The nanobody covers a mostly helical surface of its target, where nonpolar side chains lie among charged ones, along with a loop at the end of the chain. The target is a DnaJ homologue subfamily C GRV2/DNAJC13 N-terminal domain-containing protein from Clupeocephala, possibly just one domain of it. All structures and outcomes here are computed predictions, not laboratory measurements.

Target sequence: FVRLLFHSLQGLFSENKEKLINNAILALLSQDTELPALNTELESHFQAIRRLVASKAGFQAFTQLPKFREKLGVKTVKALKRNNNGVTHAAIDMLCALMCVSHLSMEMSTYLNPW

Starting nanobody: QVQLVESGGGLVQAGGSLRLSCAASGITFSILFMGWYRQAPGKERELVAGIIESLGFIYYADSVKGRFTISRDNAKNTVYLQMNSLKPEDTAVYYCAAIDASRNPRLYWGQGTQVTVSS

Backbone model:
Amino acid sequence: FVRLLFHSLQGLFSENKEKLINNAILALLSQDTELPALNTELESHFQAIRRLVASKAGFQAFTQLPKFREKLGVKTVKALKRNNNGVTHAAIDMLCALMCVSHLSMEMSTYLNPW
Amino acid sequence: QVQLVESGGGLVQAGGSLRLSCAASGITFSILFMGWYRQAPGKERELVAGIIESLGFIYYADSVKGRFTISRDNAKNTVYLQMNSLKPEDTAVYYCAAIDASRNPRLYWGQGTQVTVSS
């Protein structure tokens, strides 16, 4: 699944940016139970995800990862439990970007829960 | 401005069940997260269960897995917490919380509903 994400992203970014983005995604996905101890590093992780999902192509590539929704949900809840304003705002910004791109990419919404 | 109103709390014997409700009103922006927190006397407020809408993700704290179920009624903007096999340790004030998609997203809180589990 990581190889599928890399393949999808290679057409969107320069080699240097691809390497940085791949490293950030791998770090987030490979540490399911441990998040960065520093709040500023955790903010940076959510900002990286936000930038990835801000484009339609990046969003599509990211959502094709197995268990993407579950892994991101676990990390988001863990971030919210830190009770840190910077981390909370970064997580919220990421969720907002995810919802906005999903809305724009789906005139026939099949991804969003309309609740 | 989102307003959250909890109901359904009360006194129950250990092993019993309660169903909490949280009705959301004043919704201008999509709701990103809704959840239930609880706070026992002398303890920090903890997240018990939550739903992240954009991910279709449901969270439960380890202490309540298999006993509590969070659900929602999309037509009524209402979230429920079904609490089964209640223990004295579940005694707390239960708060509904929500995050909306406003430009400056903030966590909204209800006023809380008391749950007391007697042995």
């Amino acid at each position: 699944f990581v190889r599928l994400l890399f393949h999808s992203l290679q057409g969107l970014f320069s080699e240097n940016k691809e390497k940085l983005i791949n490293n950030a995604i791998l770090a987030l996905l490979s540490q399911d139970t441990e998040l960065p101890a520093l709040n500023t590093e955790l903010e940076s992780h959510f900002q990286a995800i936000r930038r990835l999902v801000a484009s339609k192509a990046g969003f599509q590539a990211f959502t094709q990862l197995p268990k993407f929704r579950e892994k991101l949900g676990v990390k988001t809840v863990k971030a919210l439990k830190r009770n840190n304003n910077g981390v909370t705002h970064a997580a919220i910004d990421m969720l907002c970007a995810l919802m906005c791109v999903s809305h724009l990419s789906m005139e026939m919404s099949t991804y969003l829960n309309p609740w | 401005q989102v307003q959250l109103v909890e109901s359904g709390g009360g006194l129950v014997q250990a092993g019993g069940s309660l169903r909490l409700s949280c009705a959301a009103s004043g919704i201008t922006f999509s709701i990103l997260f809704m959840g239930w927190y609880r706070q026992a006397p002398g303890k920090e407020r903890e997240l018990v269960a939550g739903i992240i809408e954009s991910l279709g993700f449901i969270y439960y704290a380890d202490s309540v897995k298999g006993r509590f179920t969070i659900s929602r009624d999309n037509a009524k903007n209402t979230v429920y917490l079904q609490m089964n096999s209640l223990k004295p340790e579940d005694t707390a004030v239960y708060y509904c919380a929500a995050i909306d998609a406003s430009r400056n997203p903030r966590l909204y809180w209800g006023q809380g509903t008391q749950v007391t589990v007697s042995s």

Residues are numbered sequentially along each chain, not by an antibody scheme. Every mutation is in the nanobody, and each step is made on, and compared with, the best design so far.

Step 1. Tyr59 in CDR2 rests against target Val77 and hydrogen-bonds to Lys81. What follows from mutating tyrosine 59 to asparagine?

Prediction: The variant scores far below the starting design, and the model cannot place it reliably. Asparagine is probably too short to reproduce the contacts of the ring and its hydroxyl.

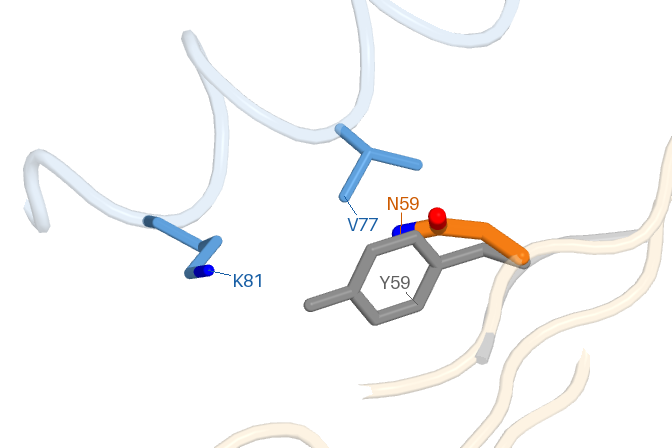
Tyrosine 59 (gray) to asparagine (orange), overlaid on the earlier pose, with target Val77 and Lys81 in blue. These views use one predicted model apiece and draw its polar contacts as dashes; a bond that most other predictions lack is treated as absent in the text.

Step 2. Gly56 in CDR2 has no steady contact with the target. How does glycine 56 to glutamate fare?

Prediction: It is expected to help, and Glu56 is carried forward. The new side chain only grazes target Arg69, but attraction between their opposite charges may explain the gain. Binder Ser54 meanwhile loses its contact with target Met99.

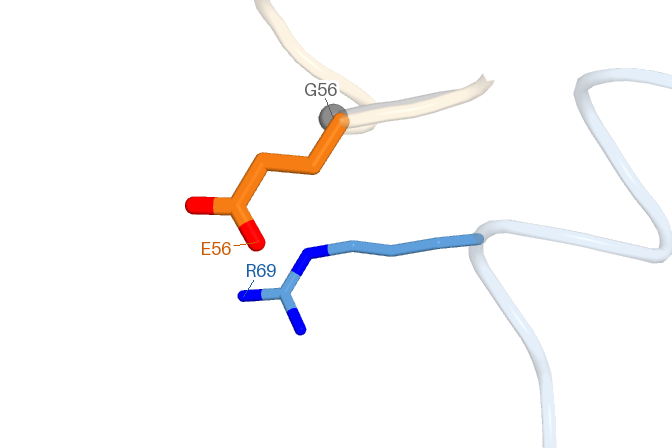
Glycine 56 to glutamate, beside target Arg69.

Step 3. Ser102 in CDR3 has no regular partner on the target. What does serine 102 to aspartate do?

Prediction: By the model, this variant is far less likely to bind, and its position is uncertain. The contacts do not explain why.

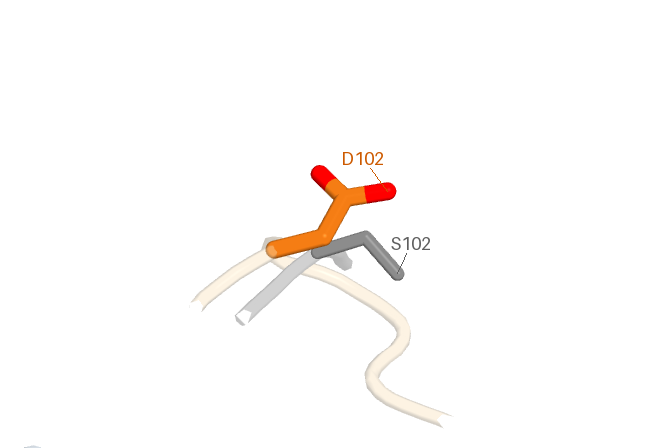
Serine 102 to aspartate, with no target residue near enough to draw.

Step 4. Arg106 in CDR3 just brushes target Ile92. What is the effect of arginine 106 to leucine?

Prediction: The variant underperforms in silico. Leu106 makes no lasting contact. Binder Leu47 and Ser54 now meet target Lys81 and Met99 respectively, while binder Phe33 leaves target Leu80, so the cost may be indirect.

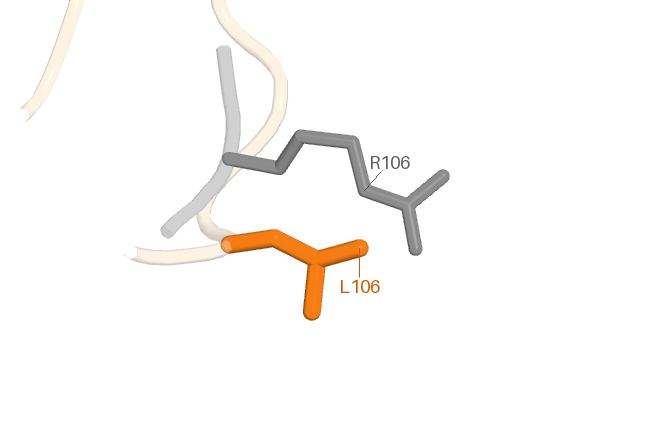
Arginine 106 to leucine, with no target residue within drawing range.

Step 5. In CDR2, Ile52 touches target Thr76 and Leu95, and Leu55 touches target Arg69, Leu72 and Leu95. Pro105 in CDR3 sits on target Ile92. What comes of combining isoleucine 52 to asparagine, leucine 55 to serine and proline 105 to isoleucine?

Prediction: The combination is expected to hurt greatly, and no dependable complex emerges. Making two nonpolar contact residues polar is a plausible cause, though the three effects cannot be separated.

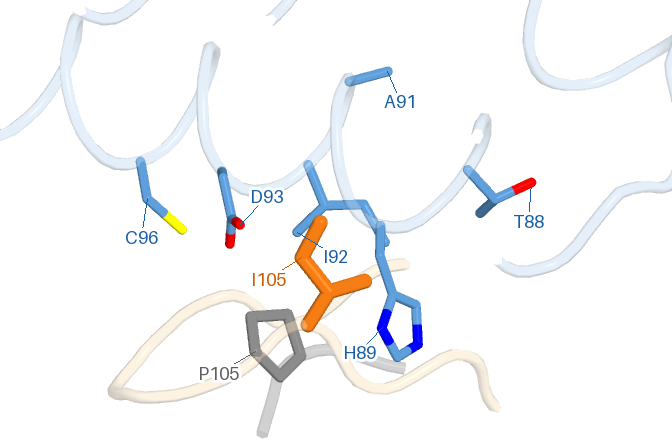
Proline 105 to isoleucine, overlaid on the earlier pose near target His89, Ile92, Asp93 and Cys96.

Step 6. Binder Tyr59 now lies against target Val77 and Lys81, hydrogen-bonding to the lysine. How does tyrosine 59 to methionine compare?

Prediction: It scores far below the best design so far, with no reliable placement. Methionine is long and nonpolar, but it lacks the ring and hydroxyl that this site seems to use.

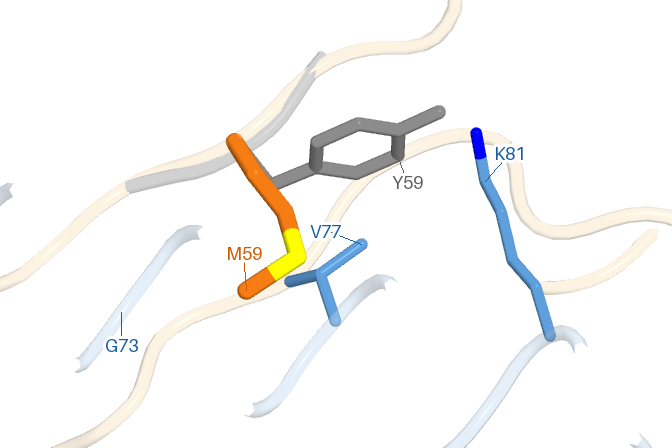
Tyrosine 59 to methionine, overlaid on the earlier pose with target Gly73, Val77 and Lys81.

Step 7. Ser30 in CDR1 contacts target Met99. What happens with serine 30 to alanine?

Prediction: The two designs score about the same, and serine stays. Ala30 touches target Leu112 instead, perhaps trading one small contact for another.

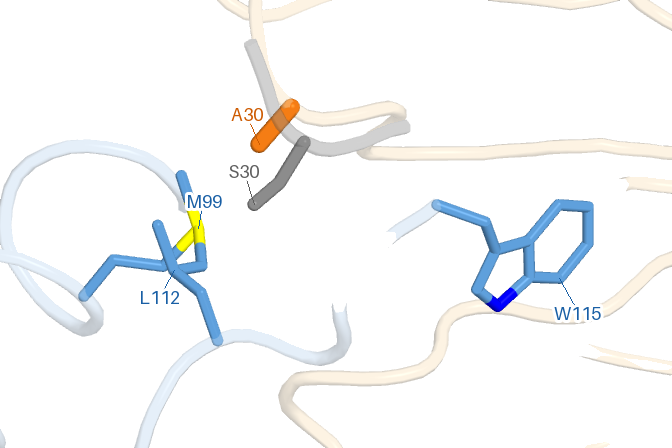
Serine 30 to alanine, with target Met99, Leu112 and Trp115.

Step 8. Ser54 in CDR2 makes only glancing contact with target Leu95. What does serine 54 to isoleucine do?

Prediction: The variant outperforms the best design so far in silico, and Ile54 is kept. It settles against target Leu98 and Met99, a nonpolar patch that probably suits a branched hydrocarbon better than a small polar group.

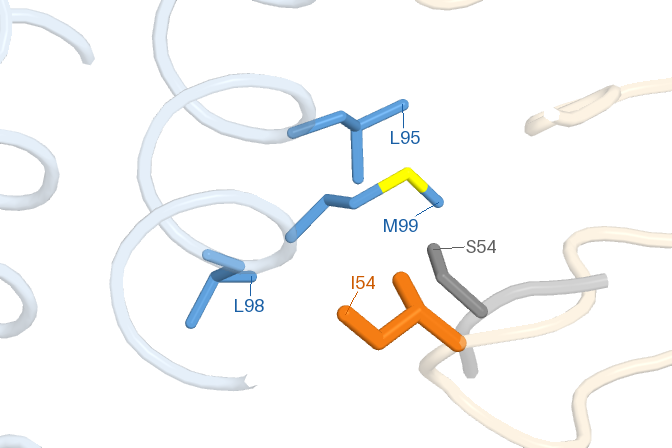
Serine 54 to isoleucine, with target Leu95, Leu98 and Met99.

Step 9. In CDR1, Leu32 contacts target Leu95 and Met99, and Phe33 contacts target Leu80. Binder Leu55 now meets target Phe62, Leu72 and Leu95. How do leucine 32 to tyrosine, phenylalanine 33 to tryptophan and leucine 55 to glutamine fare together?

Prediction: The model rates binding as much less likely and finds no convincing arrangement. Larger rings may crowd the interface, or glutamine may suit its nonpolar neighbours poorly, but no single mutation can be blamed.

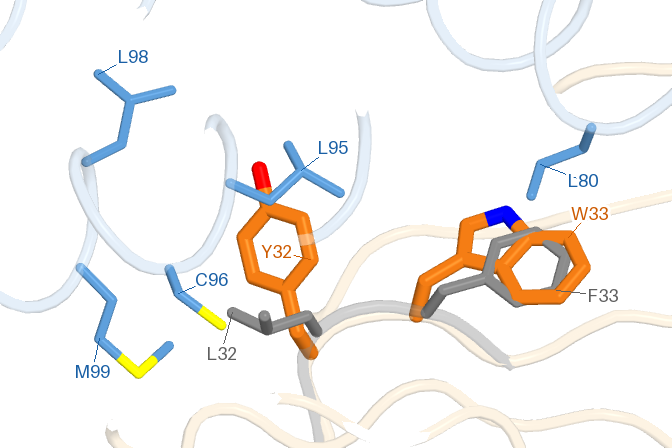
Leucine 32 to tyrosine and phenylalanine 33 to tryptophan, overlaid on the earlier pose near target Leu80, Leu95 and Met99.

Step 10. Binder Leu55 lies among target Phe62, Leu72 and Leu95. What about leucine 55 to glutamate alone?

Prediction: This is expected to hurt badly, leaving the binding geometry unresolved. Placing a charge among nonpolar side chains is likely costly, even with target Arg69 nearby.

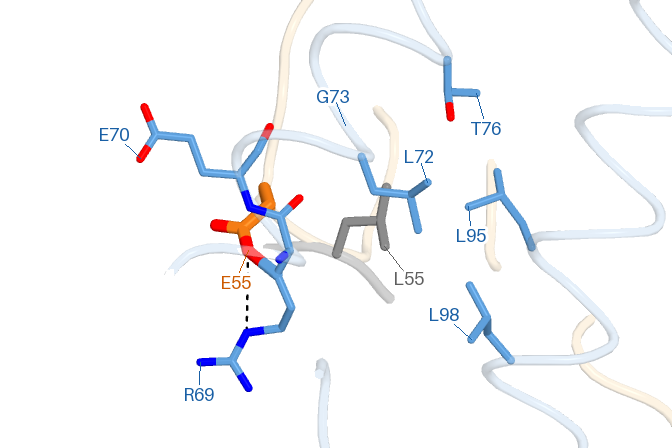
Leucine 55 to glutamate, near target Arg69, Glu70, Leu72 and Leu95.

Step 11. Phe57 in CDR2 spans target Glu70, Gly73, Val74 and Val77. Binder Ile52 still touches target Thr76 and Leu95, and binder Pro105 touches target Ile92. What results from isoleucine 52 to asparagine, phenylalanine 57 to isoleucine and proline 105 to tyrosine?

Prediction: The variant underperforms severely in silico and cannot be positioned with confidence. Both sets containing Asn52 fare poorly, which casts suspicion on it, but losing the ring at 57 or adding one at 105 could also be responsible.

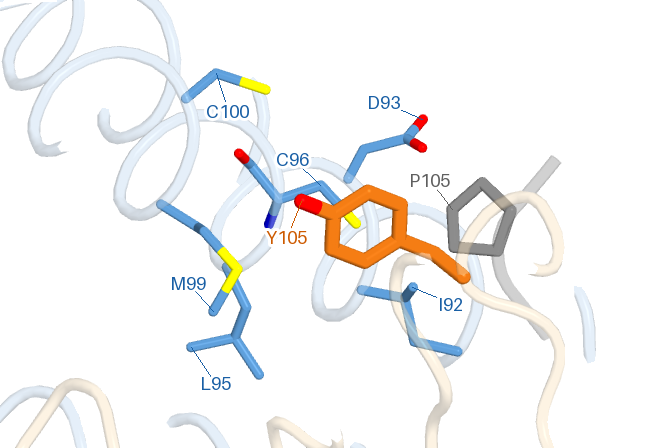
Proline 105 to tyrosine, overlaid on the earlier pose near target Ile92, Asp93, Cys96 and Met99.

Step 12. With Ile54 in the binder, Tyr59 touches target Val77 and hydrogen-bonds to Lys81. How does tyrosine 59 to methionine fare in this setting?

Prediction: It again scores far below the best design so far. Met59 reaches target Val77 but makes no bond to Lys81, and binder Leu55 loses target Phe62. Nonpolar contact alone appears insufficient at position 59.

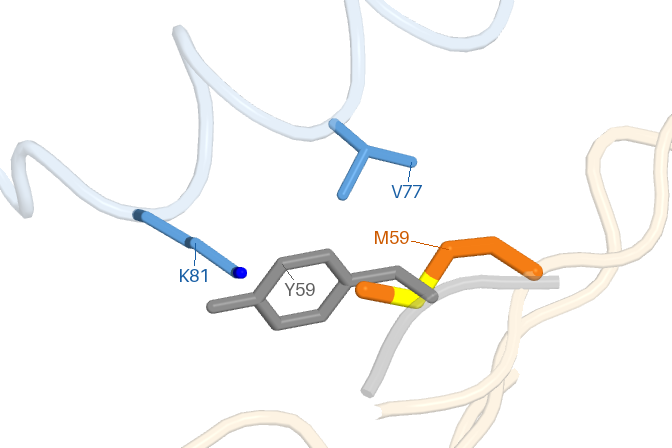
Tyrosine 59 to methionine, with target Val77 and Lys81.

Step 13. Binder Ser30 still rests on target Met99. What does serine 30 to alanine do now?

Prediction: The outcome is essentially level, so serine remains. Ala30 keeps the contact with target Met99, suggesting that the hydroxyl contributes little.

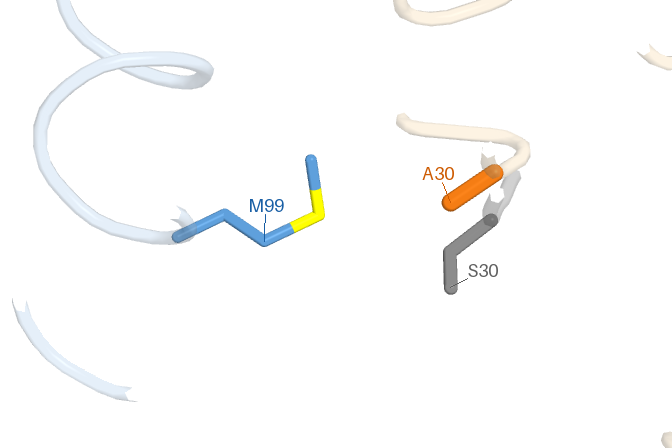
Serine 30 to alanine, beside target Met99.

Step 14. Binder Phe57 covers target Glu70, Gly73, Val74 and Val77. What is the effect of phenylalanine 57 to leucine?

Prediction: By the model, the variant is much less likely to bind. Leu57 retains only target Gly73. Glycine leaves a shallow spot on the helix, and a broad, flat ring probably bridges it to the surrounding residues as leucine cannot.

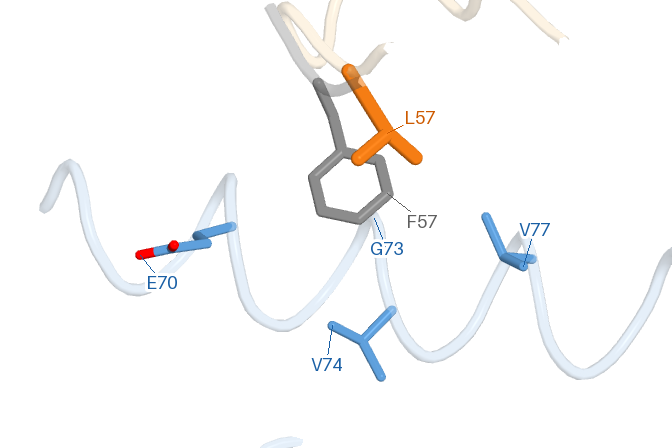
Phenylalanine 57 to leucine, with target Glu70, Gly73, Val74 and Val77.

Step 15. Binder Ser30 and Pro105 touch target Met99 and Ile92 respectively, while Glu53 in CDR2 has no steady partner. What comes of serine 30 to proline, glutamate 53 to serine and proline 105 to arginine?

Prediction: The variant scores above the best design so far, and all three mutations are carried forward. Arg105 lies along target His89, Ile92, Asp93 and Cys96, forming a salt bridge with Asp93. Pro30 touches target Met99 and Pro114, and Ser53 grazes target Asn113 and Trp115. Binder Ile31 and Met34 gain contact with target Trp115, and binder Ile54 with target Leu112, while binder Leu55 loses target Phe62 and Leu95. The salt bridge and the closer fit to the target's loop may both contribute, but no mutation is tested alone.

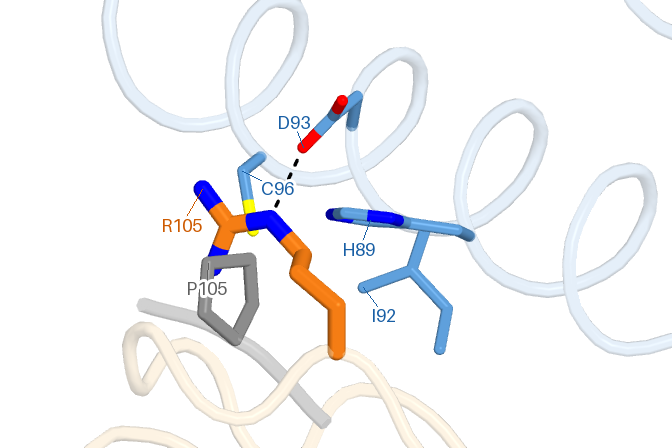
Proline 105 to arginine, with target His89, Ile92, Asp93 and Cys96.

Step 16. Binder Arg106 still only skims target Ile92. How does arginine 106 to valine compare?

Prediction: It is expected to hurt. Val106 has no steady contact. Binder Ile31 gains a backbone hydrogen bond with target Pro114, binder Leu55 trades target Arg69 for Leu95, and binder Arg105 loses target Cys96. As in step 4, arginine may matter indirectly, perhaps through loop shape or charge.

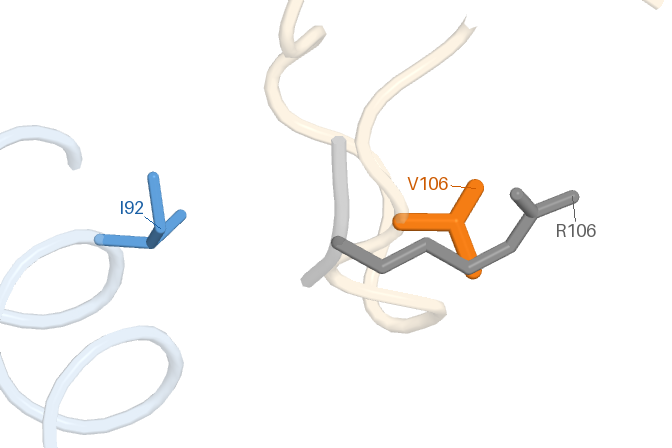
Arginine 106 to valine, near target Ile92.

Step 17. Binder Glu56 forms a salt bridge with target Arg69, and binder Arg105 forms one with target Asp93 while touching His89, Ile92 and Cys96. Binder Phe57 covers the patch around target Gly73. What follows from glutamate 56 to glycine, phenylalanine 57 to leucine and arginine 105 to aspartate?

Prediction: The variant greatly underperforms in silico, with no trustworthy placement. The mutations remove the binder's half of both salt bridges and may set a negative charge against target Asp93. However, Leu57 is very costly alone, so the share due to charge is unknown.

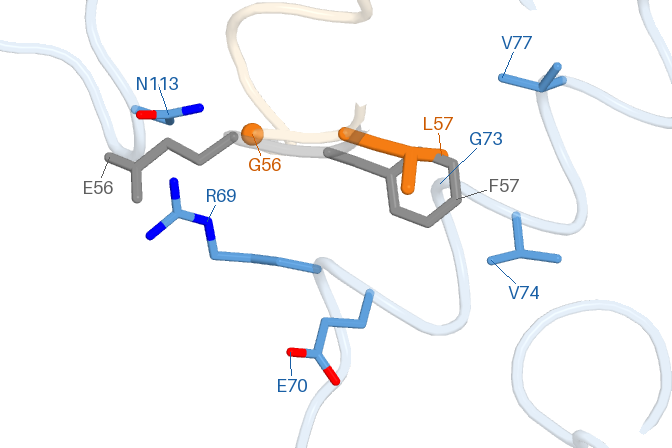
Phenylalanine 57 to leucine and glutamate 56 to glycine, near target Arg69, Glu70, Gly73, Val74 and Val77.

The best design overall comes from step 15. It carries Pro30, Ser53, Ile54, Glu56 and Arg105, scores far above the start, and has a confidently predicted interface.

Final nanobody: QVQLVESGGGLVQAGGSLRLSCAASGITFPILFMGWYRQAPGKERELVAGIISILEFIYYADSVKGRFTISRDNAKNTVYLQMNSLKPEDTAVYYCAAIDASRNRRLYWGQGTQVTVSS

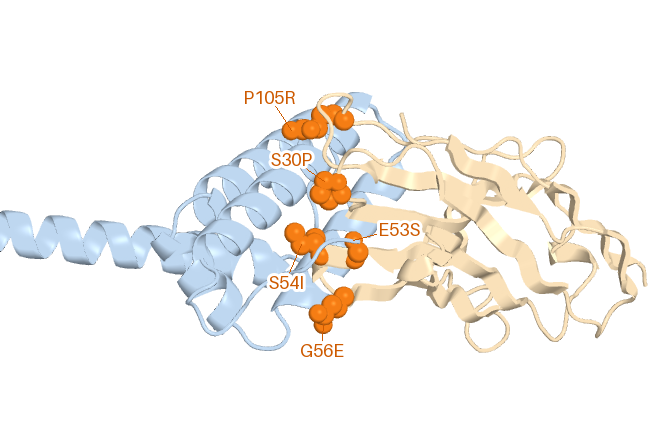
The final complex, with the target pale blue, the binder pale orange and the side chains that differ from the start as orange spheres.

Against this target, the predictions favor a nonpolar CDR2 face with two aromatic residues: phenylalanine at 57 over target Gly73, and tyrosine at 59 on target Val77, hydrogen-bonded to Lys81. Beside them they favor aliphatic side chains at 54, against target Met99, at 55, against target Leu72, and probably at 52, against target Thr76 and Leu95. Complementary charges flank this core, with glutamate at 56 facing target Arg69 and arginine at 105 facing target Asp93, though the latter is supported only as part of a combination. In the final model, nonpolar CDR1 residues also cover target Leu80, Leu95, Met99 and Trp115, and binder position 30 appears tolerant of change.

The predictions argue against replacing either aromatic residue with a smaller or non-aromatic one, putting a charge at 55, and, less certainly, making 52 or 55 polar or enlarging 32 and 33. They also disfavor aspartate at 102 and aliphatic replacements for Arg106, even though those binder positions make little direct contact with the target.